A protein surface that mixes charged and greasy side chains poses an awkward problem: a binder has to cover the hydrophobic groups without stranding the neighbouring charges away from water. The site considered here, a largely helical patch on a helix-turn-helix DNA binding domain protein from unclassified Caudoviricetes, was such a surface, and the binder was an antibody Fv. All structures and outcomes below were computed, and none was measured.

Target sequence: MDQPVTPVVSAAFDNPEEGTTATVDRLVMAASYWKISDSALRTLIYLTALACSSDKVISMTVPTADLDELERRGLARRDASRSDRVVLL

Starting antibody: VH: EVQLVQSGAEVKKPGSSVKVSCKASGGSFSDHGINWVRQAPGQGLEWMGGILLLLGKTNYAQKFQGRVTITADESTSTAYMELSSLRSEDTAVYFCARTRPGDDPDDYIWGQGTMVTVSS VL: QSVLTQPPSASGTPGLRVTISCSGSSSNIGSGVVNWYQHLPGTAPKLLIHSNDIRASGVPDRFSGSKSGTSASLAISGLQSEDEADYYCAAERPRYFTYVFGGGTKLTVL

The predicted pose of the binder on its target:
Amino acid sequence: MDQPVTPVVSAAFDNPEEGTTATVDRLVMAASYWKISDSALRTLIYLTALACSSDKVISMTVPTADLDELERRGLARRDASRSDRVVLL
Amino acid sequence: EVQLVQSGAEVKKPGSSVKVSCKASGGSFSDHGINWVRQAPGQGLEWMGGILLLLGKTNYAQKFQGRVTITADESTSTAYMELSSLRSEDTAVYFCARTRPGDDPDDYIWGQGTMVTVSS
Amino acid sequence: QSVLTQPPSASGTPGLRVTISCSGSSSNIGSGVVNWYQHLPGTAPKLLIHSNDIRASGVPDRFSGSKSGTSASLAISGLQSEDEADYYCAAERPRYFTYVFGGGTKLTVL
Repeated sequence: MDQPVTPVVSAAFDNPEEGTTATVDRLVMAASYWKISDSALRTLIYLTALACSSDKVISMTVPTADLDELERRGLARRDASRSDRVVLL
Repeated sequence: EVQLVQSGAEVKKPGSSVKVSCKASGGSFSDHGINWVRQAPGQGLEWMGGILLLLGKTNYAQKFQGRVTITADESTSTAYMELSSLRSEDTAVYFCARTRPGDDPDDYIWGQGTMVTVSS
Repeated sequence: QSVLTQPPSASGTPGLRVTISCSGSSSNIGSGVVNWYQHLPGTAPKLLIHSNDIRASGVPDRFSGSKSGTSASLAISGLQSEDEADYYCAAERPRYFTYVFGGGTKLTVL
């Protein structure tokens, strides 16, 4: 284990009324327009899946550097009160 | 080397329309976004809207919604901005830009600007 | 009436440090990223800082950016006479492909 990881117990969209098309567009923009790293894109996909799985508590760990990159790019934010909760922007 | 070359200056009457072109030369066209920004005399920079070429999506600043249309032609590597119902306050320099942040210097280029003067 | 508020002017002494503030809200700076542009009249704007604090290629390291909450700041150390220009903050929200500019700050080097 060469890199720090961050536990994540929940993810949510900042606008939960968006449909599936907006979710796919978000991922395409992250990969193609913003050119985030492959690691950060994989992490974003997993966080998106967590946000879509609202019926079950599912936890995961992700590379801390990926969350830092996503925040720097304005694609995600850790909750101010709970760093294990992520808002997808 | 990538350049954005815009169409020449225009003088227009109030109530008419203007269409400014922005041609990309060198490098890839279809995987970038093109933004349109204007600056009226004595004023600051103002974002008007943009087109994300990969998704074919446009977005417009609320102030210009309904008056501005942004399009692109991939076969000629050219983006267009059309502003209708011109008024004197639309007198400005209009820029196109690839303003996507990244590590590639070619992602940070602006066109030379197009002066549009609206007068009677 | 720009969405992002900047002081309309700033001044600094050659060799010293100046900062330019940019104030926004949770709907722009707070949920997006901040870019900074240098603009000399008669030319196209030049990107200085992107993604809050990353210098664009070819920009001297005396330029730096920061963001905290709904505010951002551009700092110029070792101020030089050629730094006299207009400076704009901009906020973008990557998901929405939207952009807003500050009103600009005219920097004078005395």

Numbering runs sequentially along each chain rather than following an antibody scheme. Antibody residues are marked heavy or light, and unmarked residues belong to the target.

In the starting design, heavy CDR-H2 lay along the helix bearing Asp25, Val28 and Met29. CDR-H3 met Tyr33, Trp34 and Lys35, while the light chain reached Trp34 and the stretch from Arg72 to Leu75. Each new design was made from the best design so far and compared with it.

The first edit, heavy Leu52Phe, left computed binding about the same. The leucine in CDR-H2 had rested against Met29 and Tyr33, and the phenylalanine touched the same residues, so the larger ring apparently added little in this setting. The starting design was retained.

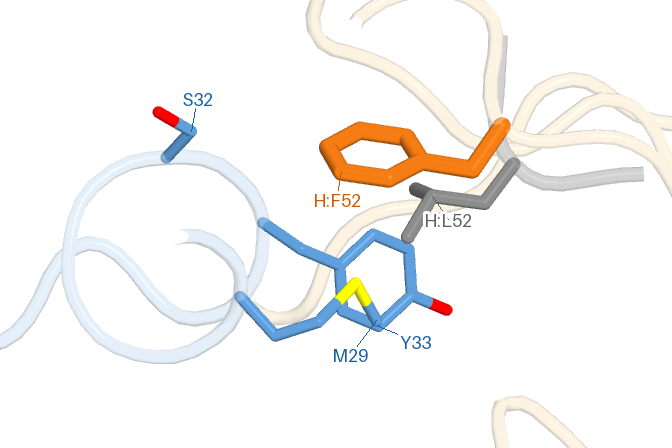
Heavy Leu52Phe beside Met29, Ser32 and Tyr33, with the old side chain gray, the new one orange and target residues blue, as in all the close-ups. Throughout, dashed lines are the polar contacts of just the one model drawn; only those that persist from model to model count as bonds in the text.

With heavy Gly33Ser + light Ser51Lys, computed binding went down. The glycine in CDR-H1 had only grazed Tyr33, whereas the serine in CDR-L2 had hydrogen-bonded to Arg73. A lysine there might be repelled by the arginine, but the complex could not be modelled reliably, and both edits were dropped.

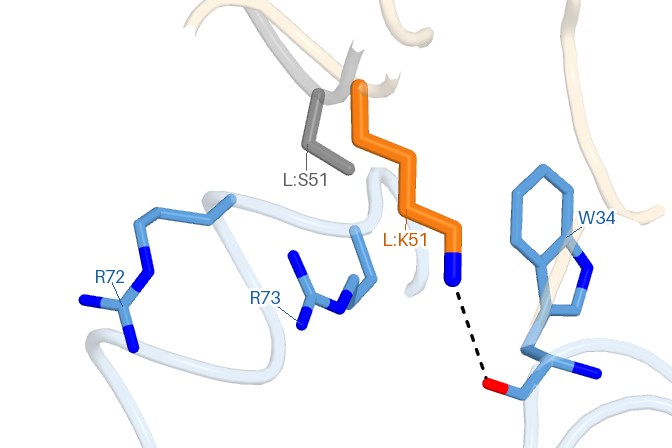
Light Ser51Lys with Trp34, Arg72 and Arg73.

Light Pro94Ser raised computed binding. The proline in CDR-L3 had lain against Trp34, Gly74 and Leu75. Serine stayed against Trp34 and Leu75, hydrogen-bonded to the backbone of Arg73, and used its own backbone to bond with Trp34. A small polar residue seemed to suit a niche where the target offered main-chain partners. This became the best design so far.

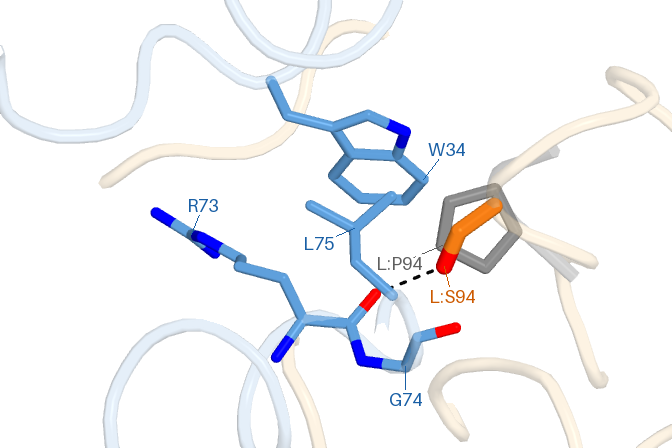
Light Pro94Ser among Trp34, Arg73, Gly74 and Leu75.

Heavy Gly33Trp + light Asn52Leu sent computed binding sharply down. Tryptophan may have been too bulky for the space beside Tyr33, and leucine could not reproduce the asparagine's side-chain hydrogen bonding in CDR-L2, where the old residue had bonded to the backbone of Arg72. No dependable structure emerged to test either idea, and the pair was discarded.

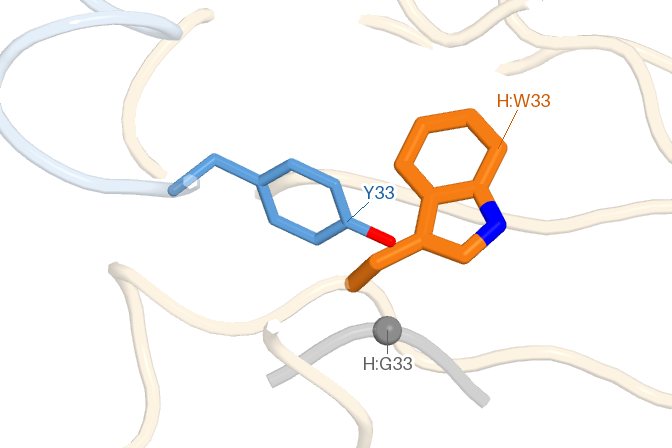
Heavy Gly33Trp next to Tyr33.

Computed binding fell with heavy Gly33Asp + light Ser51Asp. One carboxylate replaced the glycine near the ring of Tyr33, and the other replaced the serine bonded to Arg73. An acid might have been expected to suit that arginine, but the binding geometry was too uncertain to show what either edit did. Neither was kept.

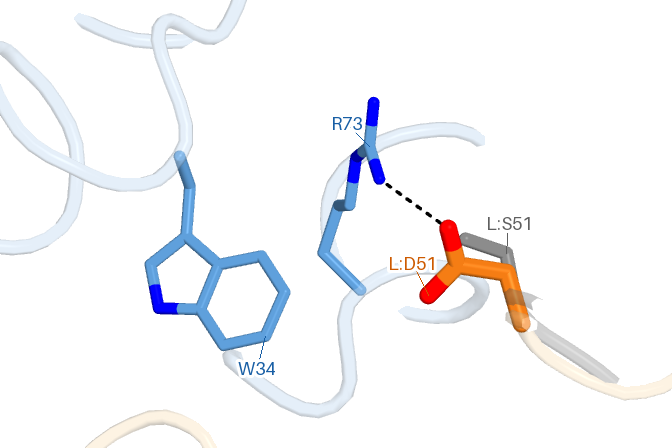
Light Ser51Asp with Trp34 and Arg73.

Light Gly32Phe + light Glu92Asp + light Tyr96Glu lowered computed binding. The glycine in CDR-L1 had just brushed Gly74. In CDR-L3, the glutamate had hydrogen-bonded to Tyr33 and leaned on Trp34, and the tyrosine had bonded to Glu18. Shortening one acid and placing another near Glu18 were both plausible costs, although no trustworthy pose was obtained. All three edits were set aside.

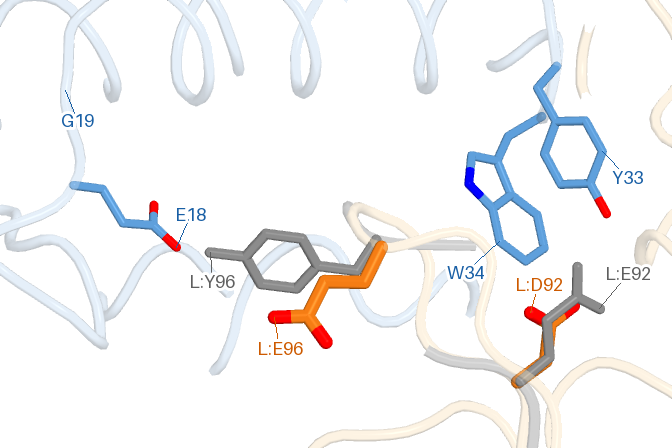
Light Glu92Asp and light Tyr96Glu with Glu18, Gly19, Tyr33 and Trp34.

For heavy Leu52Phe + heavy Leu55Tyr, computed binding went up. The phenylalanine now covered Ser32 as well as Met29 and Tyr33. The tyrosine gave up its predecessor's contact with Met29, but stayed against Asp25 and Val28 and added a hydrogen bond to Asp25. A ring tipped with a hydroxyl is a natural match for a helix face where an acid adjoins a hydrophobic residue. Since the phenylalanine alone had earlier made little difference, the gain probably came from the tyrosine or from the pairing. Both were carried forward.

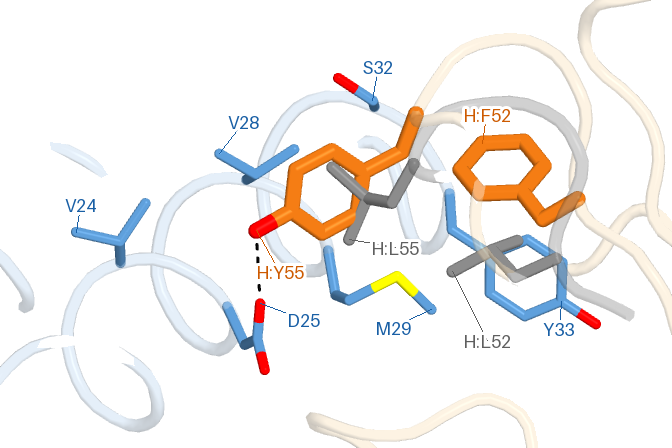
Heavy Leu55Tyr and heavy Leu52Phe along Asp25, Val28, Met29, Ser32 and Tyr33.

Heavy Gly33Ile + light Tyr96Thr increased computed binding. Isoleucine pressed against Tyr33, which glycine had hardly reached. The light-chain tyrosine had by now only skimmed Asp25 and Met29, and threonine made no lasting contact. A medium-sized hydrophobic group may have filled the gap by Tyr33 better than the polar or very large residues tried there, though each had been accompanied by another edit. The pair joined the best design so far.

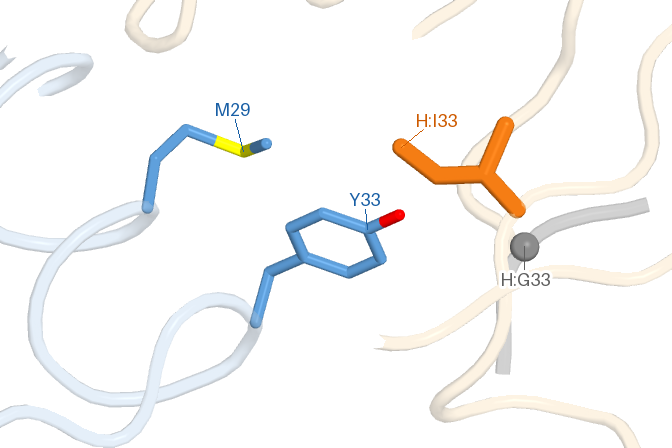
Heavy Gly33Ile with Met29 and Tyr33.

A steep fall in computed binding followed light Ser94Glu. The serine had sat closely against Trp34, Gly74 and Leu75 while bonding to the backbone of Arg73. Glutamate is longer, charged and unable to donate a side-chain hydrogen bond, so it probably fitted this niche poorly, although its pose could not be established. Serine stayed.

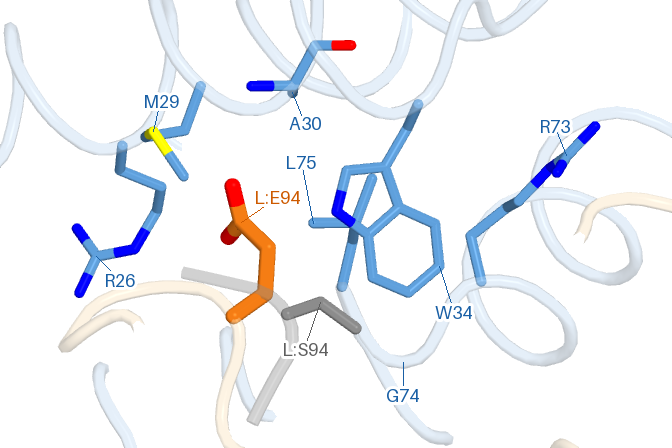
Light Ser94Glu amid Arg26, Met29, Trp34, Arg73, Gly74 and Leu75.

Heavy Phe52Ala + heavy Tyr55Glu brought computed binding down. Alanine still touched Tyr33 but no longer reached Met29 or Ser32. Glutamate hydrogen-bonded to Tyr33 in place of the tyrosine's contacts with Asp25 and Val28. The new bond apparently did not make up for uncovering the helix, and the aromatic residues were retained.

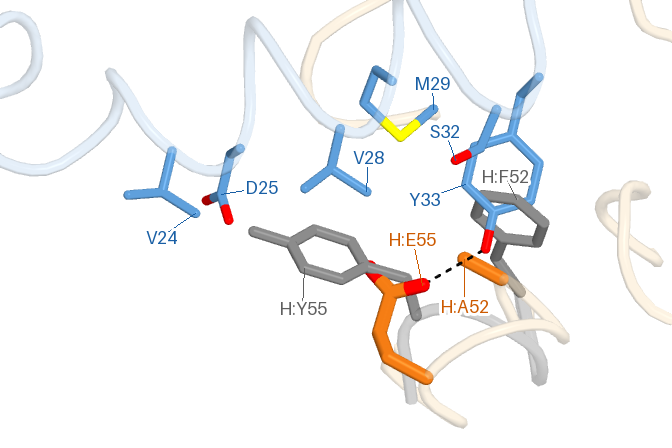
Heavy Tyr55Glu and heavy Phe52Ala along Asp25, Val28, Met29, Ser32 and Tyr33.

Computed binding dropped a long way with heavy Tyr55Val + light Arg95Gln. Valine remained against Asp25 and Val28 but could not hydrogen-bond to the acid. In CDR-L3, the arginine had stretched across Ala22, Asp25 and Arg26 and bonded to the backbone of Leu89, whereas glutamine settled against Arg26 and Leu75, bonding to the backbone of Arg26. Removing a positive charge beside Arg26 might have looked helpful, but the lost reach, the lost hydroxyl or both seemed to matter more. The edits were rejected.

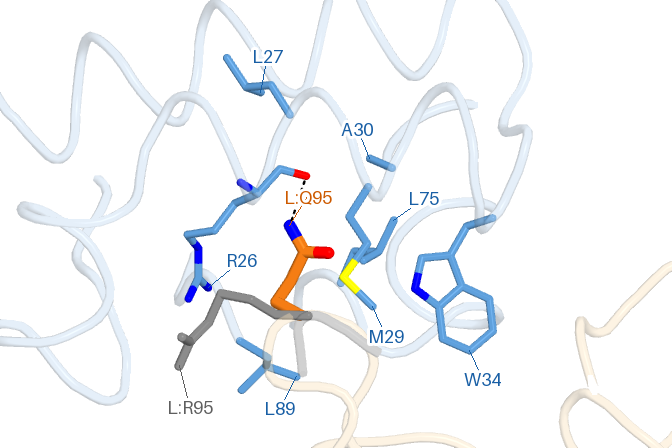
Light Arg95Gln with Arg26, Met29, Trp34, Leu75 and Leu89.

Under heavy Phe52Ser + heavy Tyr55Glu + light Ser31Arg, computed binding declined. The new serine held no steady contact where the ring had covered the helix. The glutamate touched Met29 but put a negative charge near Asp25, the tyrosine's former partner. In CDR-L1, arginine turned a glancing contact with Asp14 into a salt bridge, which was presumably outweighed by the heavy-chain losses. None of these edits went forward.

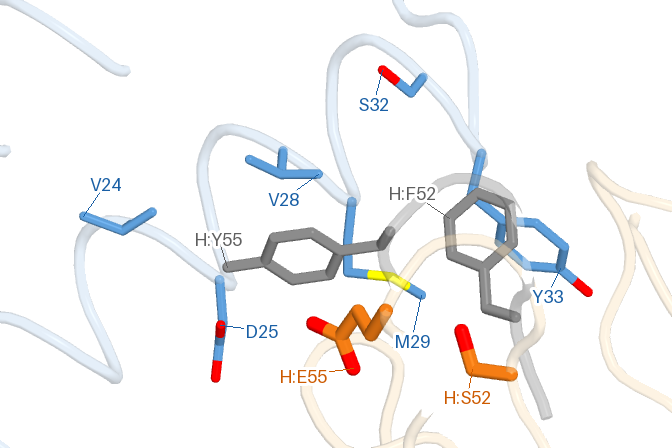
Heavy Tyr55Glu and heavy Phe52Ser along Asp25, Val28, Met29, Ser32 and Tyr33.

Heavy Arg100Lys + heavy Pro105Asp + light Gly30Ile moved computed binding up. In CDR-H3, the arginine had lain on Tyr33, close to the like charge of Lys35. Lysine kept the Tyr33 contact, avoided Lys35 and hydrogen-bonded to the backbone of Ser32. Aspartate formed a salt bridge with Lys35 where proline had made no steady contact. In CDR-L1, isoleucine rested on Arg77, replacing the glycine's backbone hydrogen bond.

Elsewhere, heavy Asp103 formed a salt bridge with Arg73, and the backbones of heavy Thr99 and heavy Gly102 bonded to Tyr33 and Arg73 respectively. CDR-H3 thus appeared better matched to the basic side of the site, though no single edit could be credited. All three entered the best design so far.

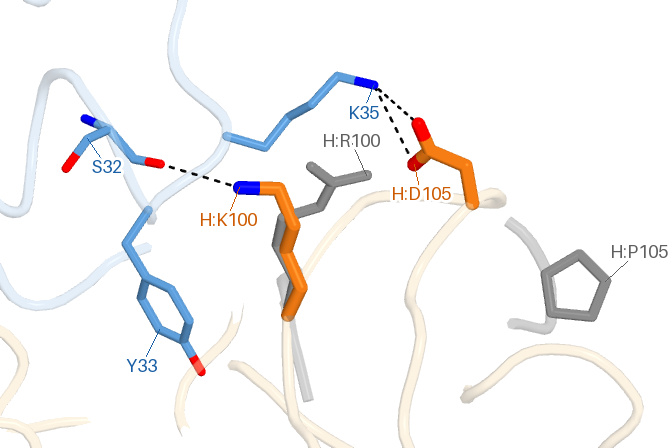
Heavy Arg100Lys and heavy Pro105Asp with Ser32, Tyr33 and Lys35.

Computed binding was essentially unchanged by heavy Lys100Arg + light Thr98Ala. Arginine returned to the vicinity of Lys35 and lacked the bond to Ser32, while neither residue at light position 98 held the target. CDR-H3 lost its links to Arg73, but the light chain gained contacts with Tyr33, Trp34 and Leu75, perhaps in compensation. Lysine and threonine remained.

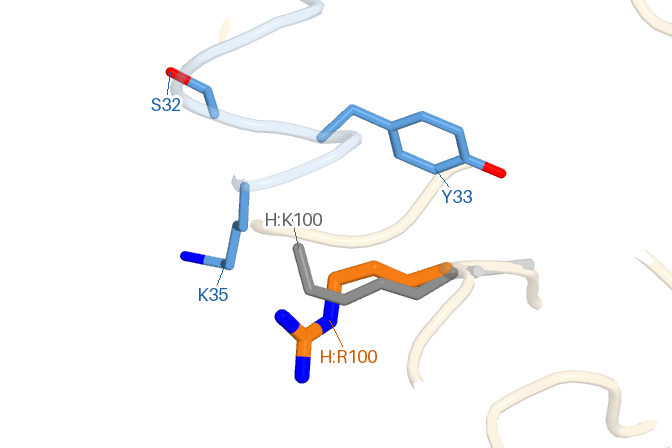
Heavy Lys100Arg with Ser32, Tyr33 and Lys35.

Light Ile30Gly + light Ile54Leu + light Ser94Pro pushed computed binding far down. Glycine all but let go of Arg77, and leucine in CDR-L2 did the same with Arg72. Proline kept the contacts with Trp34 and Gly74 but not the bond to the backbone of Arg73, and CDR-H3 also lost hold of that arginine. The decline agreed with the earlier preference for serine, although the two isoleucines may have mattered as well. The set was discarded.

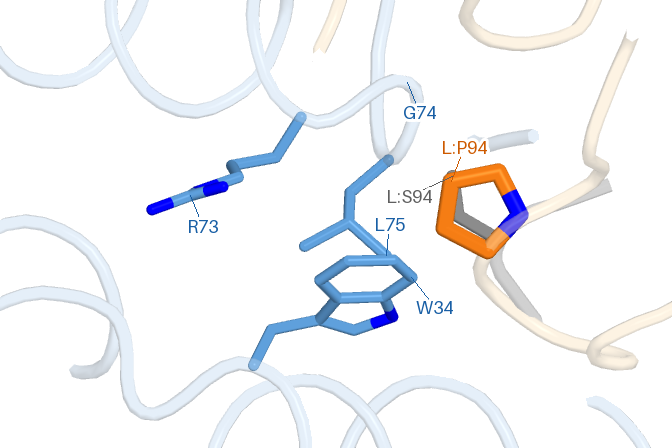
Light Ser94Pro among Trp34, Arg73, Gly74 and Leu75.

The single edit heavy Asp103Ser produced a large decrease in computed binding. Aspartate had paired with Arg73, and serine found no stable partner. Heavy Asp105 also parted from Lys35, and the backbone bonds of heavy Thr99 and heavy Gly102 disappeared. Because the Arg73 salt bridge had vanished with little effect in the heavy Lys100Arg design, the aspartate probably also helped to position the whole loop. It was kept.

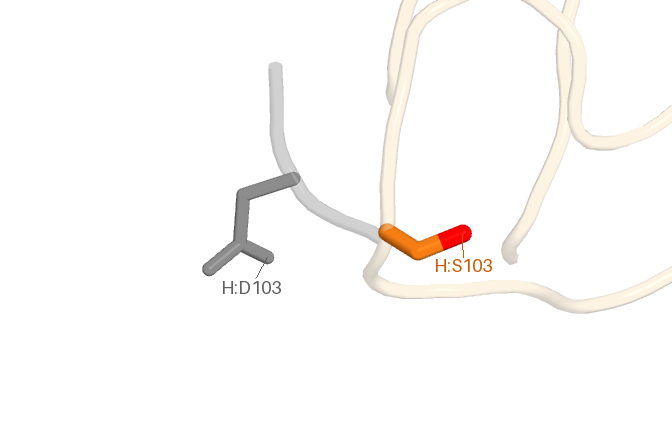
Heavy Asp103Ser, with the old binder laid onto the new pose and no target residue near enough to be drawn.

With heavy Asp31Gly + light Ile54Tyr, computed binding decreased. The aspartate in CDR-H1 had been only marginally in touch with Ser32 and Tyr33, glycine still grazed Tyr33, and tyrosine lay on Arg72 as isoleucine had. These local contacts did not explain the result, though heavy Lys100 lost its bond to Ser32 and heavy Asp105 its bridge to Lys35. Neither edit was adopted.

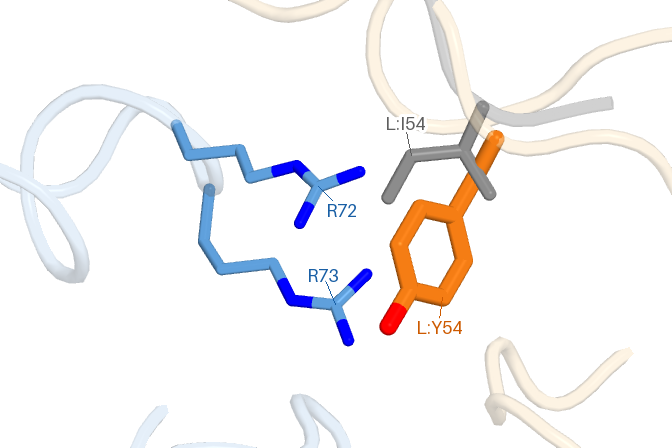
Light Ile54Tyr with Arg72 and Arg73.

Heavy Phe52Leu drove computed binding steeply down. Where the ring had spanned Met29, Ser32 and Tyr33, leucine scarcely reached Met29. Heavy Tyr55 no longer lay against Asp25, and heavy Thr99 and heavy Lys100 lost bonds to Tyr33 and Ser32. The two residues had been interchangeable in the starting design, so the surrounding edits had apparently made the interface dependent on the ring. Phenylalanine stayed.

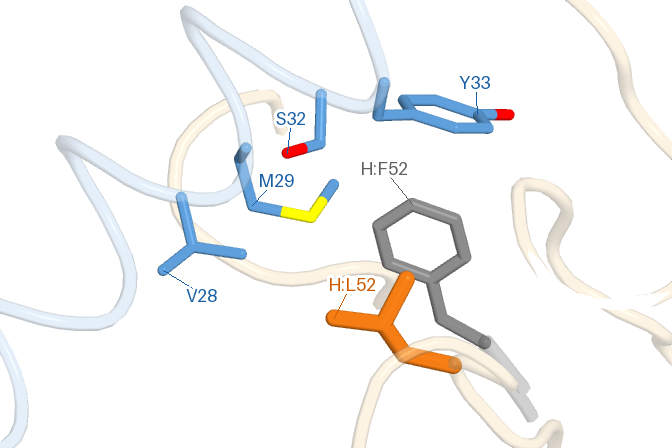
Heavy Phe52Leu with Val28, Met29, Ser32 and Tyr33.

The best design overall therefore carried heavy Gly33Ile + heavy Leu52Phe + heavy Leu55Tyr + heavy Arg100Lys + heavy Pro105Asp + light Gly30Ile + light Pro94Ser + light Tyr96Thr. Its computed binding was far above that of the start, and its interface was predicted with confidence.

Final antibody: VH: EVQLVQSGAEVKKPGSSVKVSCKASGGSFSDHIINWVRQAPGQGLEWMGGIFLLYGKTNYAQKFQGRVTITADESTSTAYMELSSLRSEDTAVYFCARTKPGDDDDDYIWGQGTMVTVSS VL: QSVLTQPPSASGTPGLRVTISCSGSSSNIISGVVNWYQHLPGTAPKLLIHSNDIRASGVPDRFSGSKSGTSASLAISGLQSEDEADYYCAAERSRTFTYVFGGGTKLTVL

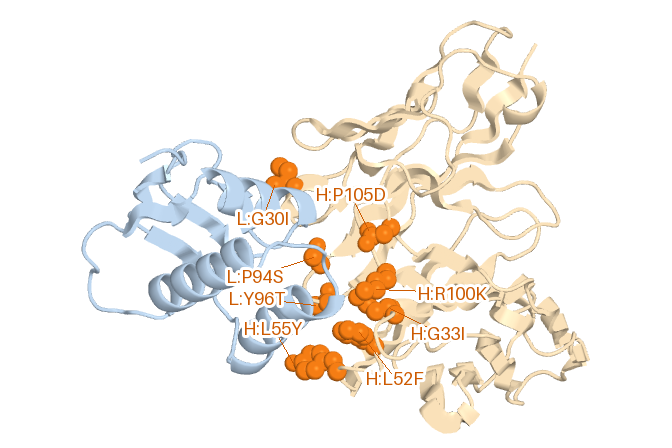
The whole final complex, with the target pale blue, the binder pale orange and side chains that differ from the start as orange spheres.

Taken together, the predictions favored hydrophobic cover over Met29 and Tyr33, with polar partners around it. Single edits gave the firmest support to three positions: an aromatic ring at heavy 52 once its neighbours were in place, a small hydrogen-bonding serine at light 94 beside Trp34 and the backbone of Arg73, and an acid at heavy 103 facing Arg73.

Combined edits suggested a hydroxyl-bearing ring at heavy 55 for Asp25 and Val28, a medium hydrophobic residue at heavy 33, and an acid at heavy 105 for Lys35. They also pointed to isoleucines at light 30 and 54 against Arg77 and Arg72, and a long arginine at light 95. Heavy 100 appeared to accept either lysine or arginine. The predictions disfavored smaller side chains at heavy 52, glutamate or proline at light 94 and removal of the acid at heavy 103. With less certainty, they argued against an acid at heavy 55 near Asp25, polar or very bulky residues at heavy 33, and either charge in place of light Ser51.